# Mutating a nanobody against a DjlA-domain protein

The nanobody covers a mostly helical surface of its target, where nonpolar side chains lie among polar and charged ones, together with a short connecting loop. The target is the co-chaperone DjlA N-terminal domain-containing protein of Pseudochryseolinea flava.

Target sequence: MSIVMDLMKIFKTDTEGIRRSHVKNLVTVAMADGEVDRDEWSLLVTIAKRLGVSEDEITTIRNNPDGVQFVPPKKYEDRVQQLQDLVSVMTIDSLINLRELELCKKISLRLDILPQMVDEILERNFSRT

Starting nanobody: EVQLVESGGGLVQPGGSLRLSCAASGRTSGTIASGWFRQAPGKGRELVASISGSGGSTYYPDSVEGRFTISRDNAKRMVYLQMNSLRAEDTAVYYCAANVRGRGGIFKGYWGQGTQVTVSS

Co-folded model of the target and the binder:
């Protein structure tokens, strides 16, 4: 408990930047072809609300993505969780959009995750269906 | 726990070749991908090669395509980077990386400590 509280105090500003950066990446994937699927948007909003990012703030990010700095989390497992969220938005309707796939792989590289991880997450998700 | 140890770095003249090796030790079951990153002084870290756990899929950015080759020997727990036609801009610390499937299906990432490659006349 005290370690968690100390980390929250130390990373409060960094945590907000990390959350906004993740929401920007989600919006970027969801808008890869210029239009946002309703199911993708609904899942994106659900994820963002869990992070404490309001729907109004999501819309602000969508309208000005260049205003949001890329800020990855420090822990590798948190980076993988962000990548899993991106893949979940991409695959919500069980169709794989090639532009979204390429964006997920580019974002994985910025997270210092090997792009083959995107393929592994996809295989895991489809083998459950 | 997985440990990665790089070797094979050094000083080489432009146009020369080097082969980097990455030895993995510890629990390596479920390795799903390996790769090499590099970081030059004052620059960001960049991926230069990656390979799937089976070895059937590779990736190279344009800056090294045709000059660098990644390979692996899973029986020996080794990953290799053959670097040919080296240029001054290839000077960097090279890091081996691996992604593994851990217990309960949790994905983990591991990095080596790095090996210096210097391309200079």

The complexes described here are computed models, and the binding outcomes are predicted from them rather than measured. Residues are numbered sequentially along each chain, not by an antibody scheme. Each mutant is made from, and compared with, the best design so far, called the reference.

## Glycine in place of Phe107

Does glycine in place of Phe107, in the binder's CDR3, do anything to predicted binding?

Prediction: Yes, it weakens it greatly. The phenylalanine ring rests against target Val80, Met117, Ile121 and Arg124, a largely nonpolar patch. Glycine has no side chain to cover that patch, which probably explains why the mutant cannot be placed reliably on the target.

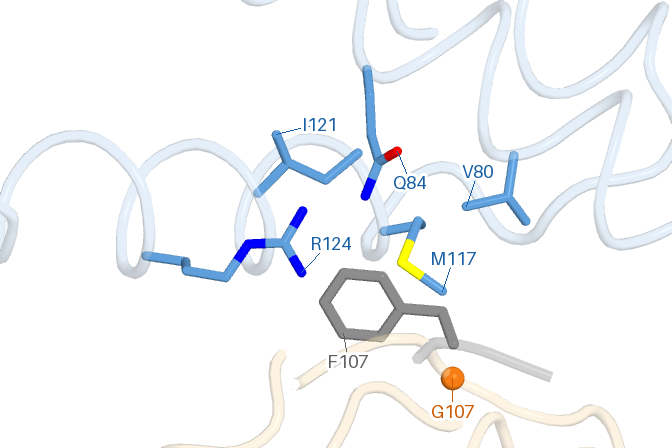
Glycine in place of binder Phe107 near target Val80, Met117, Ile121 and Arg124, with old side chains gray, new ones orange and target residues blue throughout the close-ups. These views use one predicted model apiece and draw its polar contacts as dashes; the text goes by what most predictions agree on, which may be fewer bonds.

## Leucine in place of Ser50

With leucine in place of Ser50 in CDR2, is the nanobody expected to be a stronger binder than the reference, or a weaker one?

Prediction: A much weaker one. Serine hydrogen-bonds to target Gln116, whereas the mutant has no dependable binding geometry. Leucine cannot make that bond and may also be too bulky.

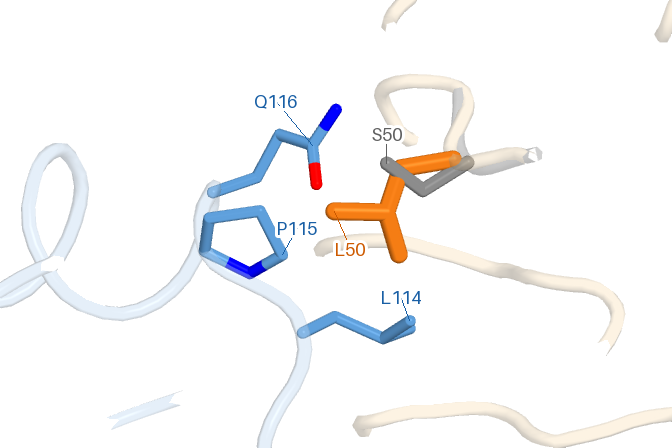
Leucine in place of binder Ser50, overlaid on the reference pose beside target Leu114, Pro115 and Gln116.

## Arginine in place of Ser50

Does arginine in place of binder Ser50 bring about stronger modelled binding?

Prediction: No, binding weakens sharply. Arginine can donate hydrogen bonds, yet no convincing complex emerges. Both replacements are larger than serine, suggesting that the space beside target Gln116 suits a small side chain.

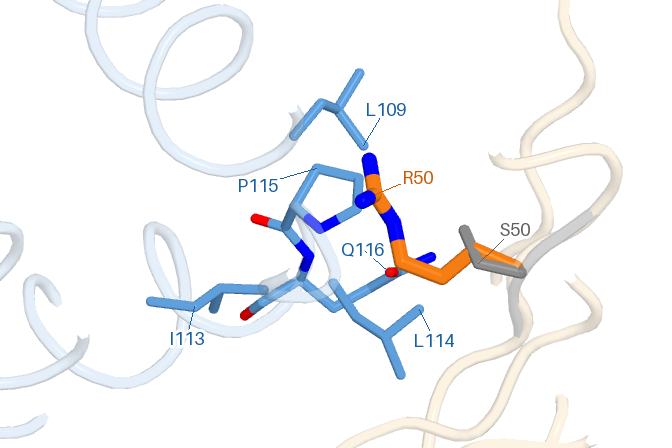
Arginine in place of binder Ser50, overlaid on the reference pose near target Leu109, Leu114, Pro115 and Gln116.

## Valine in place of Gly109

Is predicted binding enhanced by valine in place of Gly109 in CDR3?

Prediction: Yes, it is enhanced. Glycine only grazes target Tyr76, while valine packs against it. The added nonpolar contact seems to outweigh a loss elsewhere, between binder Leu47 and target Pro115. This mutant becomes the reference.

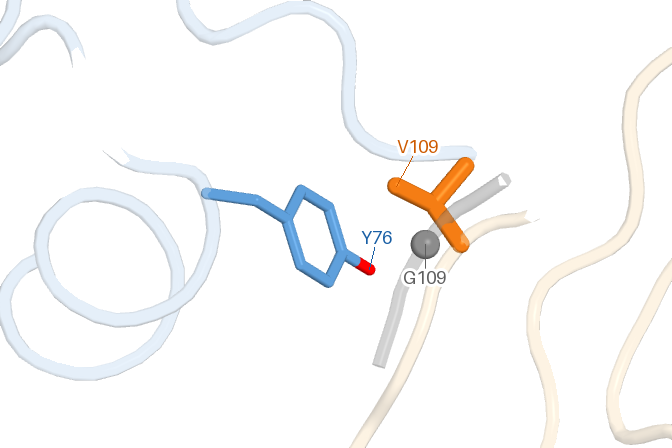
Valine in place of binder Gly109, beside target Tyr76.

## Valine in place of Tyr59

Assume valine is introduced in place of Tyr59 in CDR2. Is binding predicted to drop?

Prediction: No, it is predicted to rise. Tyrosine lies against target Leu109 and Pro115, and valine keeps only the Pro115 contact. A compact nonpolar side chain is a reasonable partner for proline, but the contacts alone do not explain the gain. The mutation joins binder Val109 in the reference.

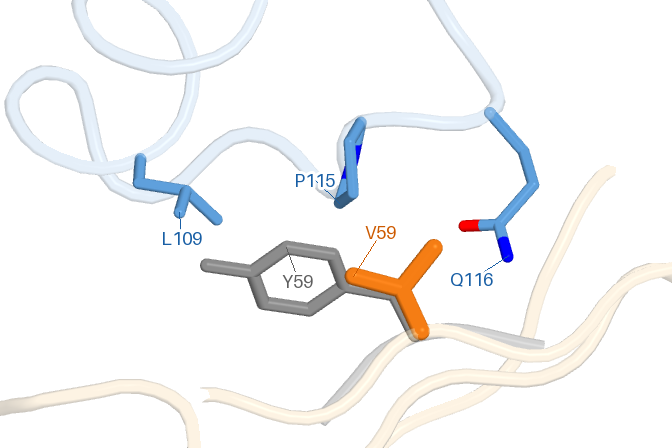
Valine in place of binder Tyr59, with target Leu109, Pro115 and Gln116.

## Leucine in place of Gly35

Does leucine in place of Gly35 in CDR1 affect computed binding at all?

Prediction: Yes, it weakens it severely. Glycine just brushes target Leu114. Leucine might seem a natural partner for that residue, but the mutant finds no clear docking position, perhaps because there is no room for a side chain.

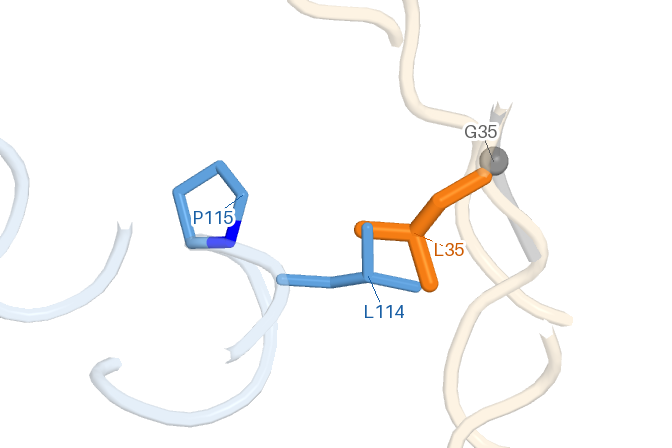
Leucine in place of binder Gly35, overlaid on the reference pose by target Leu114 and Pro115.

## Serine in place of Gly35

Which better describes the modelled mutant with serine in place of binder Gly35: stronger than the reference, or weaker?

Prediction: Far weaker. Even this small, polar side chain leaves the nanobody's placement uncertain. The position may need glycine's lack of bulk near target Leu114, or its backbone freedom.

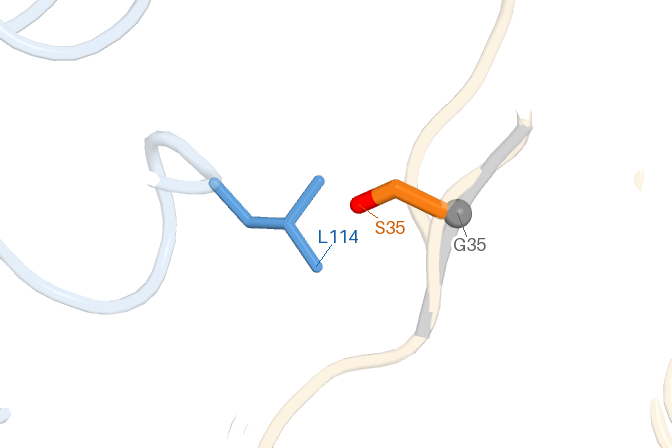
Serine in place of binder Gly35, overlaid on the reference pose by target Leu114.

## Tyrosine in place of Ile32

Does tyrosine in place of Ile32 in CDR1 produce stronger predicted binding?

Prediction: No, binding weakens greatly. Isoleucine sits against target Met117 and Glu120, while the tyrosine mutant yields no trustworthy arrangement. A long aromatic side chain may fit poorly where a compact, branched one sits.

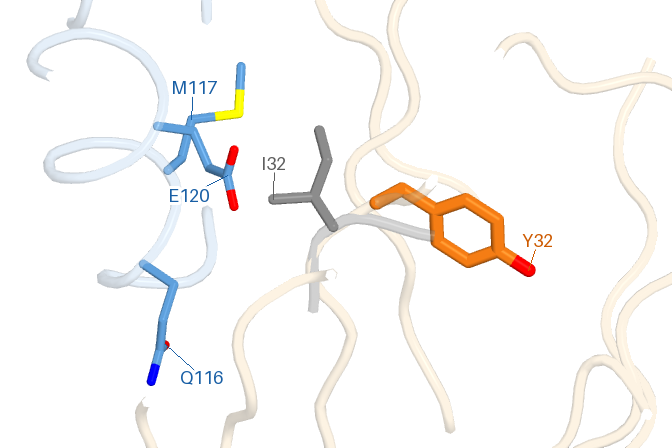
Tyrosine in place of binder Ile32, with target Gln116, Met117 and Glu120.

## Arginine in place of Asn99

Is modelled binding enhanced by arginine in place of Asn99 in CDR3?

Prediction: No, it is greatly diminished. Asparagine hydrogen-bonds to target Tyr76 and the Leu114 backbone while nestling against Leu114 and Met117. With arginine the complex is poorly defined, probably because the long, positive side chain cannot fit this site.

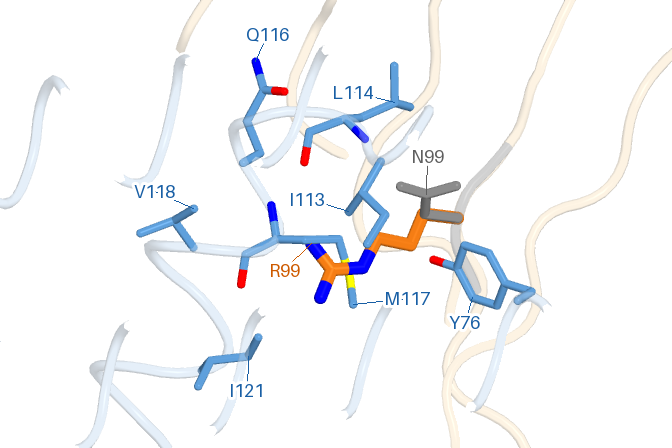
Arginine in place of binder Asn99, overlaid on the reference pose among target Tyr76, Leu114, Met117 and their neighbors.

## Aspartate in place of Asn99

Suppose aspartate stands in place of binder Asn99. Is binding expected to fall?

Prediction: No, it is expected to rise. Aspartate, nearly the same shape as asparagine, retains the modelled hydrogen bonds and packing, and now also packs against target Tyr76. Its carboxylate may accept hydrogen bonds more strongly than the amide does. The reference now carries Val59, Asp99 and Val109.

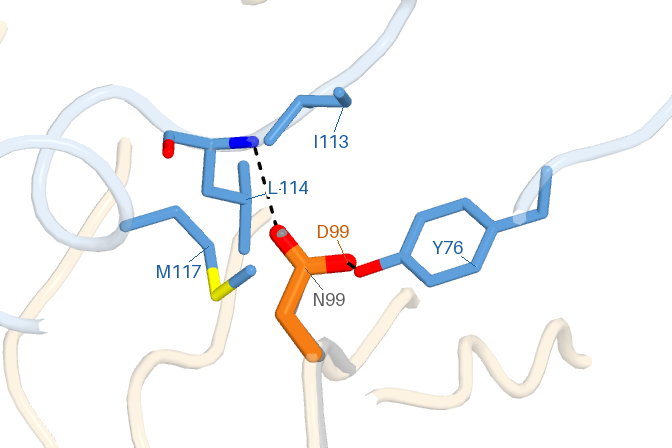
Aspartate in place of binder Asn99, with target Tyr76, Ile113, Leu114 and Met117.

## Methionine in place of Lys108

Does methionine in place of Lys108 in CDR3 make any difference to predicted binding?

Prediction: Not really, it is neutral. Both side chains only skim target Tyr76, so the charge here seems to matter little. The reference keeps lysine.

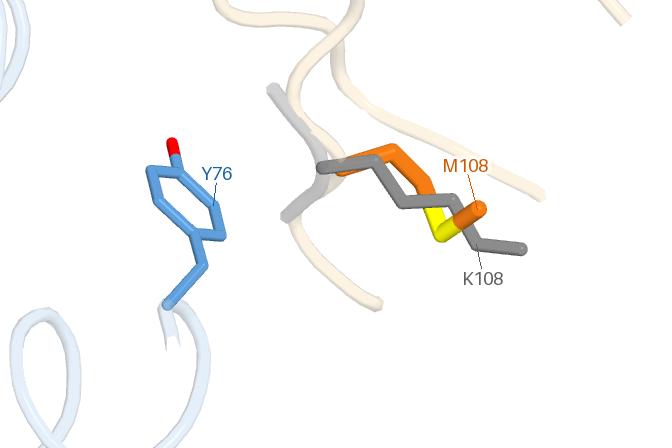
Methionine in place of binder Lys108, near target Tyr76.

## Histidine in place of Gly35

Is histidine in place of binder Gly35 expected to make a stronger binder or a weaker one?

Prediction: A far weaker one. Where glycine lightly touches target Leu114, histidine hydrogen-bonds to and packs against target Tyr76, and the nanobody shifts. Binder Phe37, Leu47 and Ser50 gain contacts with target Tyr76, Asp112 and Leu114, respectively. However, binder Ala33 loses target Leu114 and Gln116, and binder Phe37 also loses Leu114. The new contacts apparently cannot make up for the original seating.

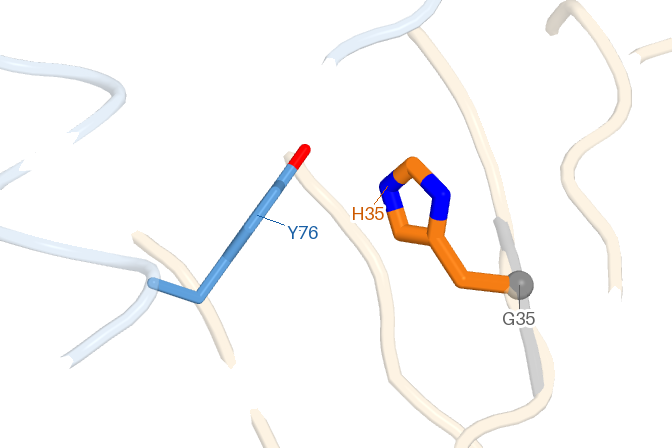
Histidine in place of binder Gly35 beside target Tyr76, with the reference binder overlaid on the mutant's pose.

## Methionine in place of Ile32

Does methionine in place of binder Ile32 lead to stronger computed binding?

Prediction: No, binding becomes much weaker. Methionine is nonpolar and similar in size, yet no reliable pose replaces the one with isoleucine against target Met117 and Glu120. Together with the tyrosine result, this suggests that isoleucine's branched shape matters.

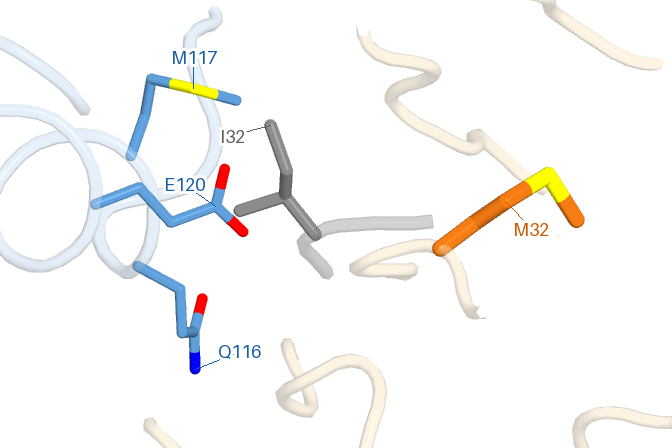
Methionine in place of binder Ile32, with target Gln116, Met117 and Glu120.

## Isoleucine in place of Thr31

Is predicted binding improved by isoleucine in place of Thr31 in CDR1?

Prediction: No, it is essentially unaltered. Neither residue touches the target consistently, so the extra nonpolar surface presumably goes unused. Threonine stays.

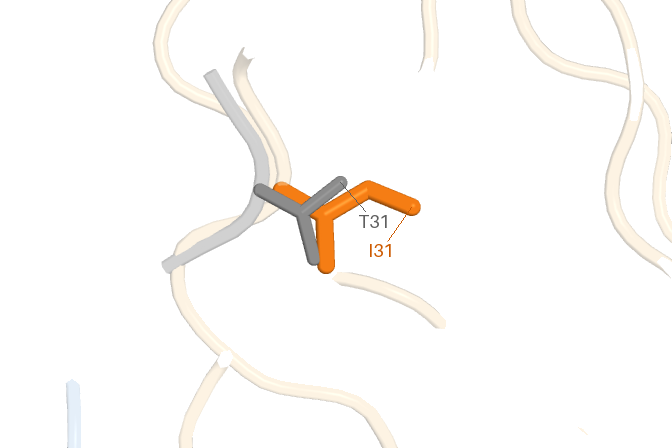
Isoleucine in place of binder Thr31, with no target residue near enough to draw.

## Asparagine in place of Ser52

Assume asparagine is put in place of Ser52 in CDR2. Is binding predicted to drop?

Prediction: No, it is predicted to stay level. Asparagine turns serine's glancing contact with target Gln116 into packing, but closer contact with this polar side chain seems to add little. The mutation is not carried forward.

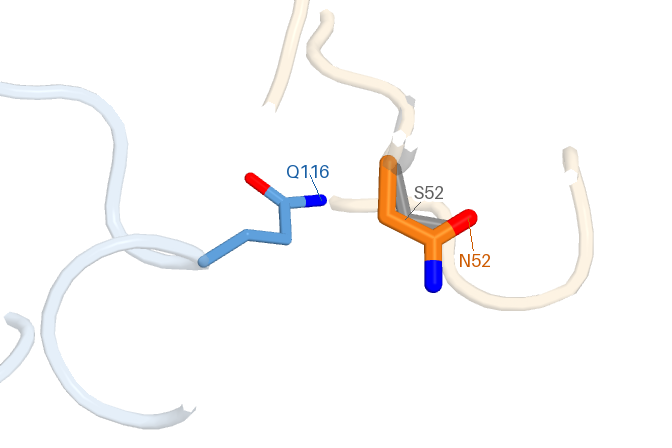
Asparagine in place of binder Ser52, beside target Gln116.

## Proline in place of Phe107

Does proline in place of binder Phe107 change modelled binding?

Prediction: Yes, it weakens it. In the reference, phenylalanine spans target Val80, Met117, Glu120, Ile121 and Arg124. Proline reaches only Val80. Like glycine, it appears too small to cover the patch.

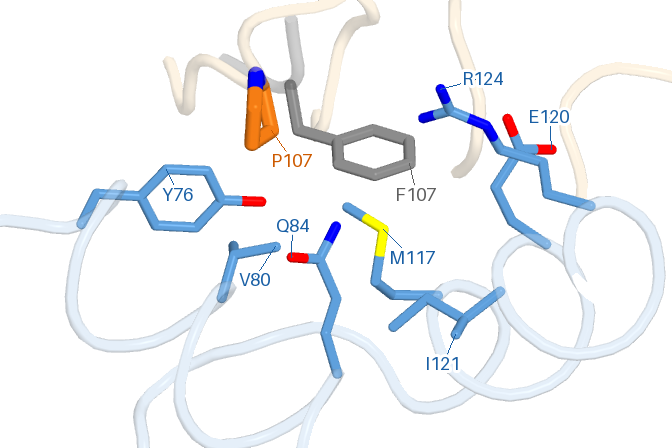
Proline in place of binder Phe107, with target Val80, Met117, Glu120, Ile121 and Arg124.

## What this target wants from a binder

The best design has valine in place of Tyr59, aspartate in place of Asn99 and valine in place of Gly109. It is predicted to bind far better than the starting nanobody, and its interface is modelled with confidence.

Final sequence: EVQLVESGGGLVQPGGSLRLSCAASGRTSGTIASGWFRQAPGKGRELVASISGSGGSTVYPDSVEGRFTISRDNAKRMVYLQMNSLRAEDTAVYYCAADVRGRGGIFKVYWGQGTQVTVSS

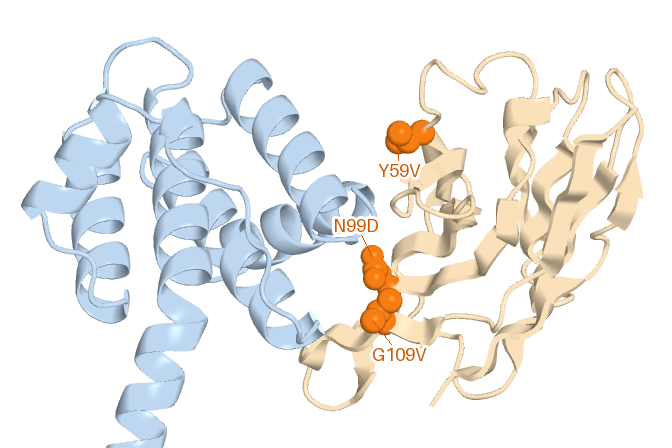
The whole final complex, with the target pale blue, the binder pale orange and the side chains of binder Val59, Asp99 and Val109 as orange spheres.

In CDR3, the predictions favor a large aromatic side chain at 107 over target Val80, Met117 and Ile121, a short hydrogen-bond acceptor at 99 between target Tyr76 and the Leu114 backbone, and valine at 109 against target Tyr76. Elsewhere in the binder they favor isoleucine at 32, glycine at 35, a small polar serine at 50 facing target Gln116, and valine at 59 against target Pro115. Modelled salt bridges join binder Arg45 to target Asp112 and binder Arg101 to target Glu120, though no mutant tests their worth.

The predictions argue against shrinking binder residue 107, enlarging 50 or 99, reshaping 32, or adding a side chain at 35. Binder positions 31, 52 and 108 tolerate the mutations tried, with no predicted gain.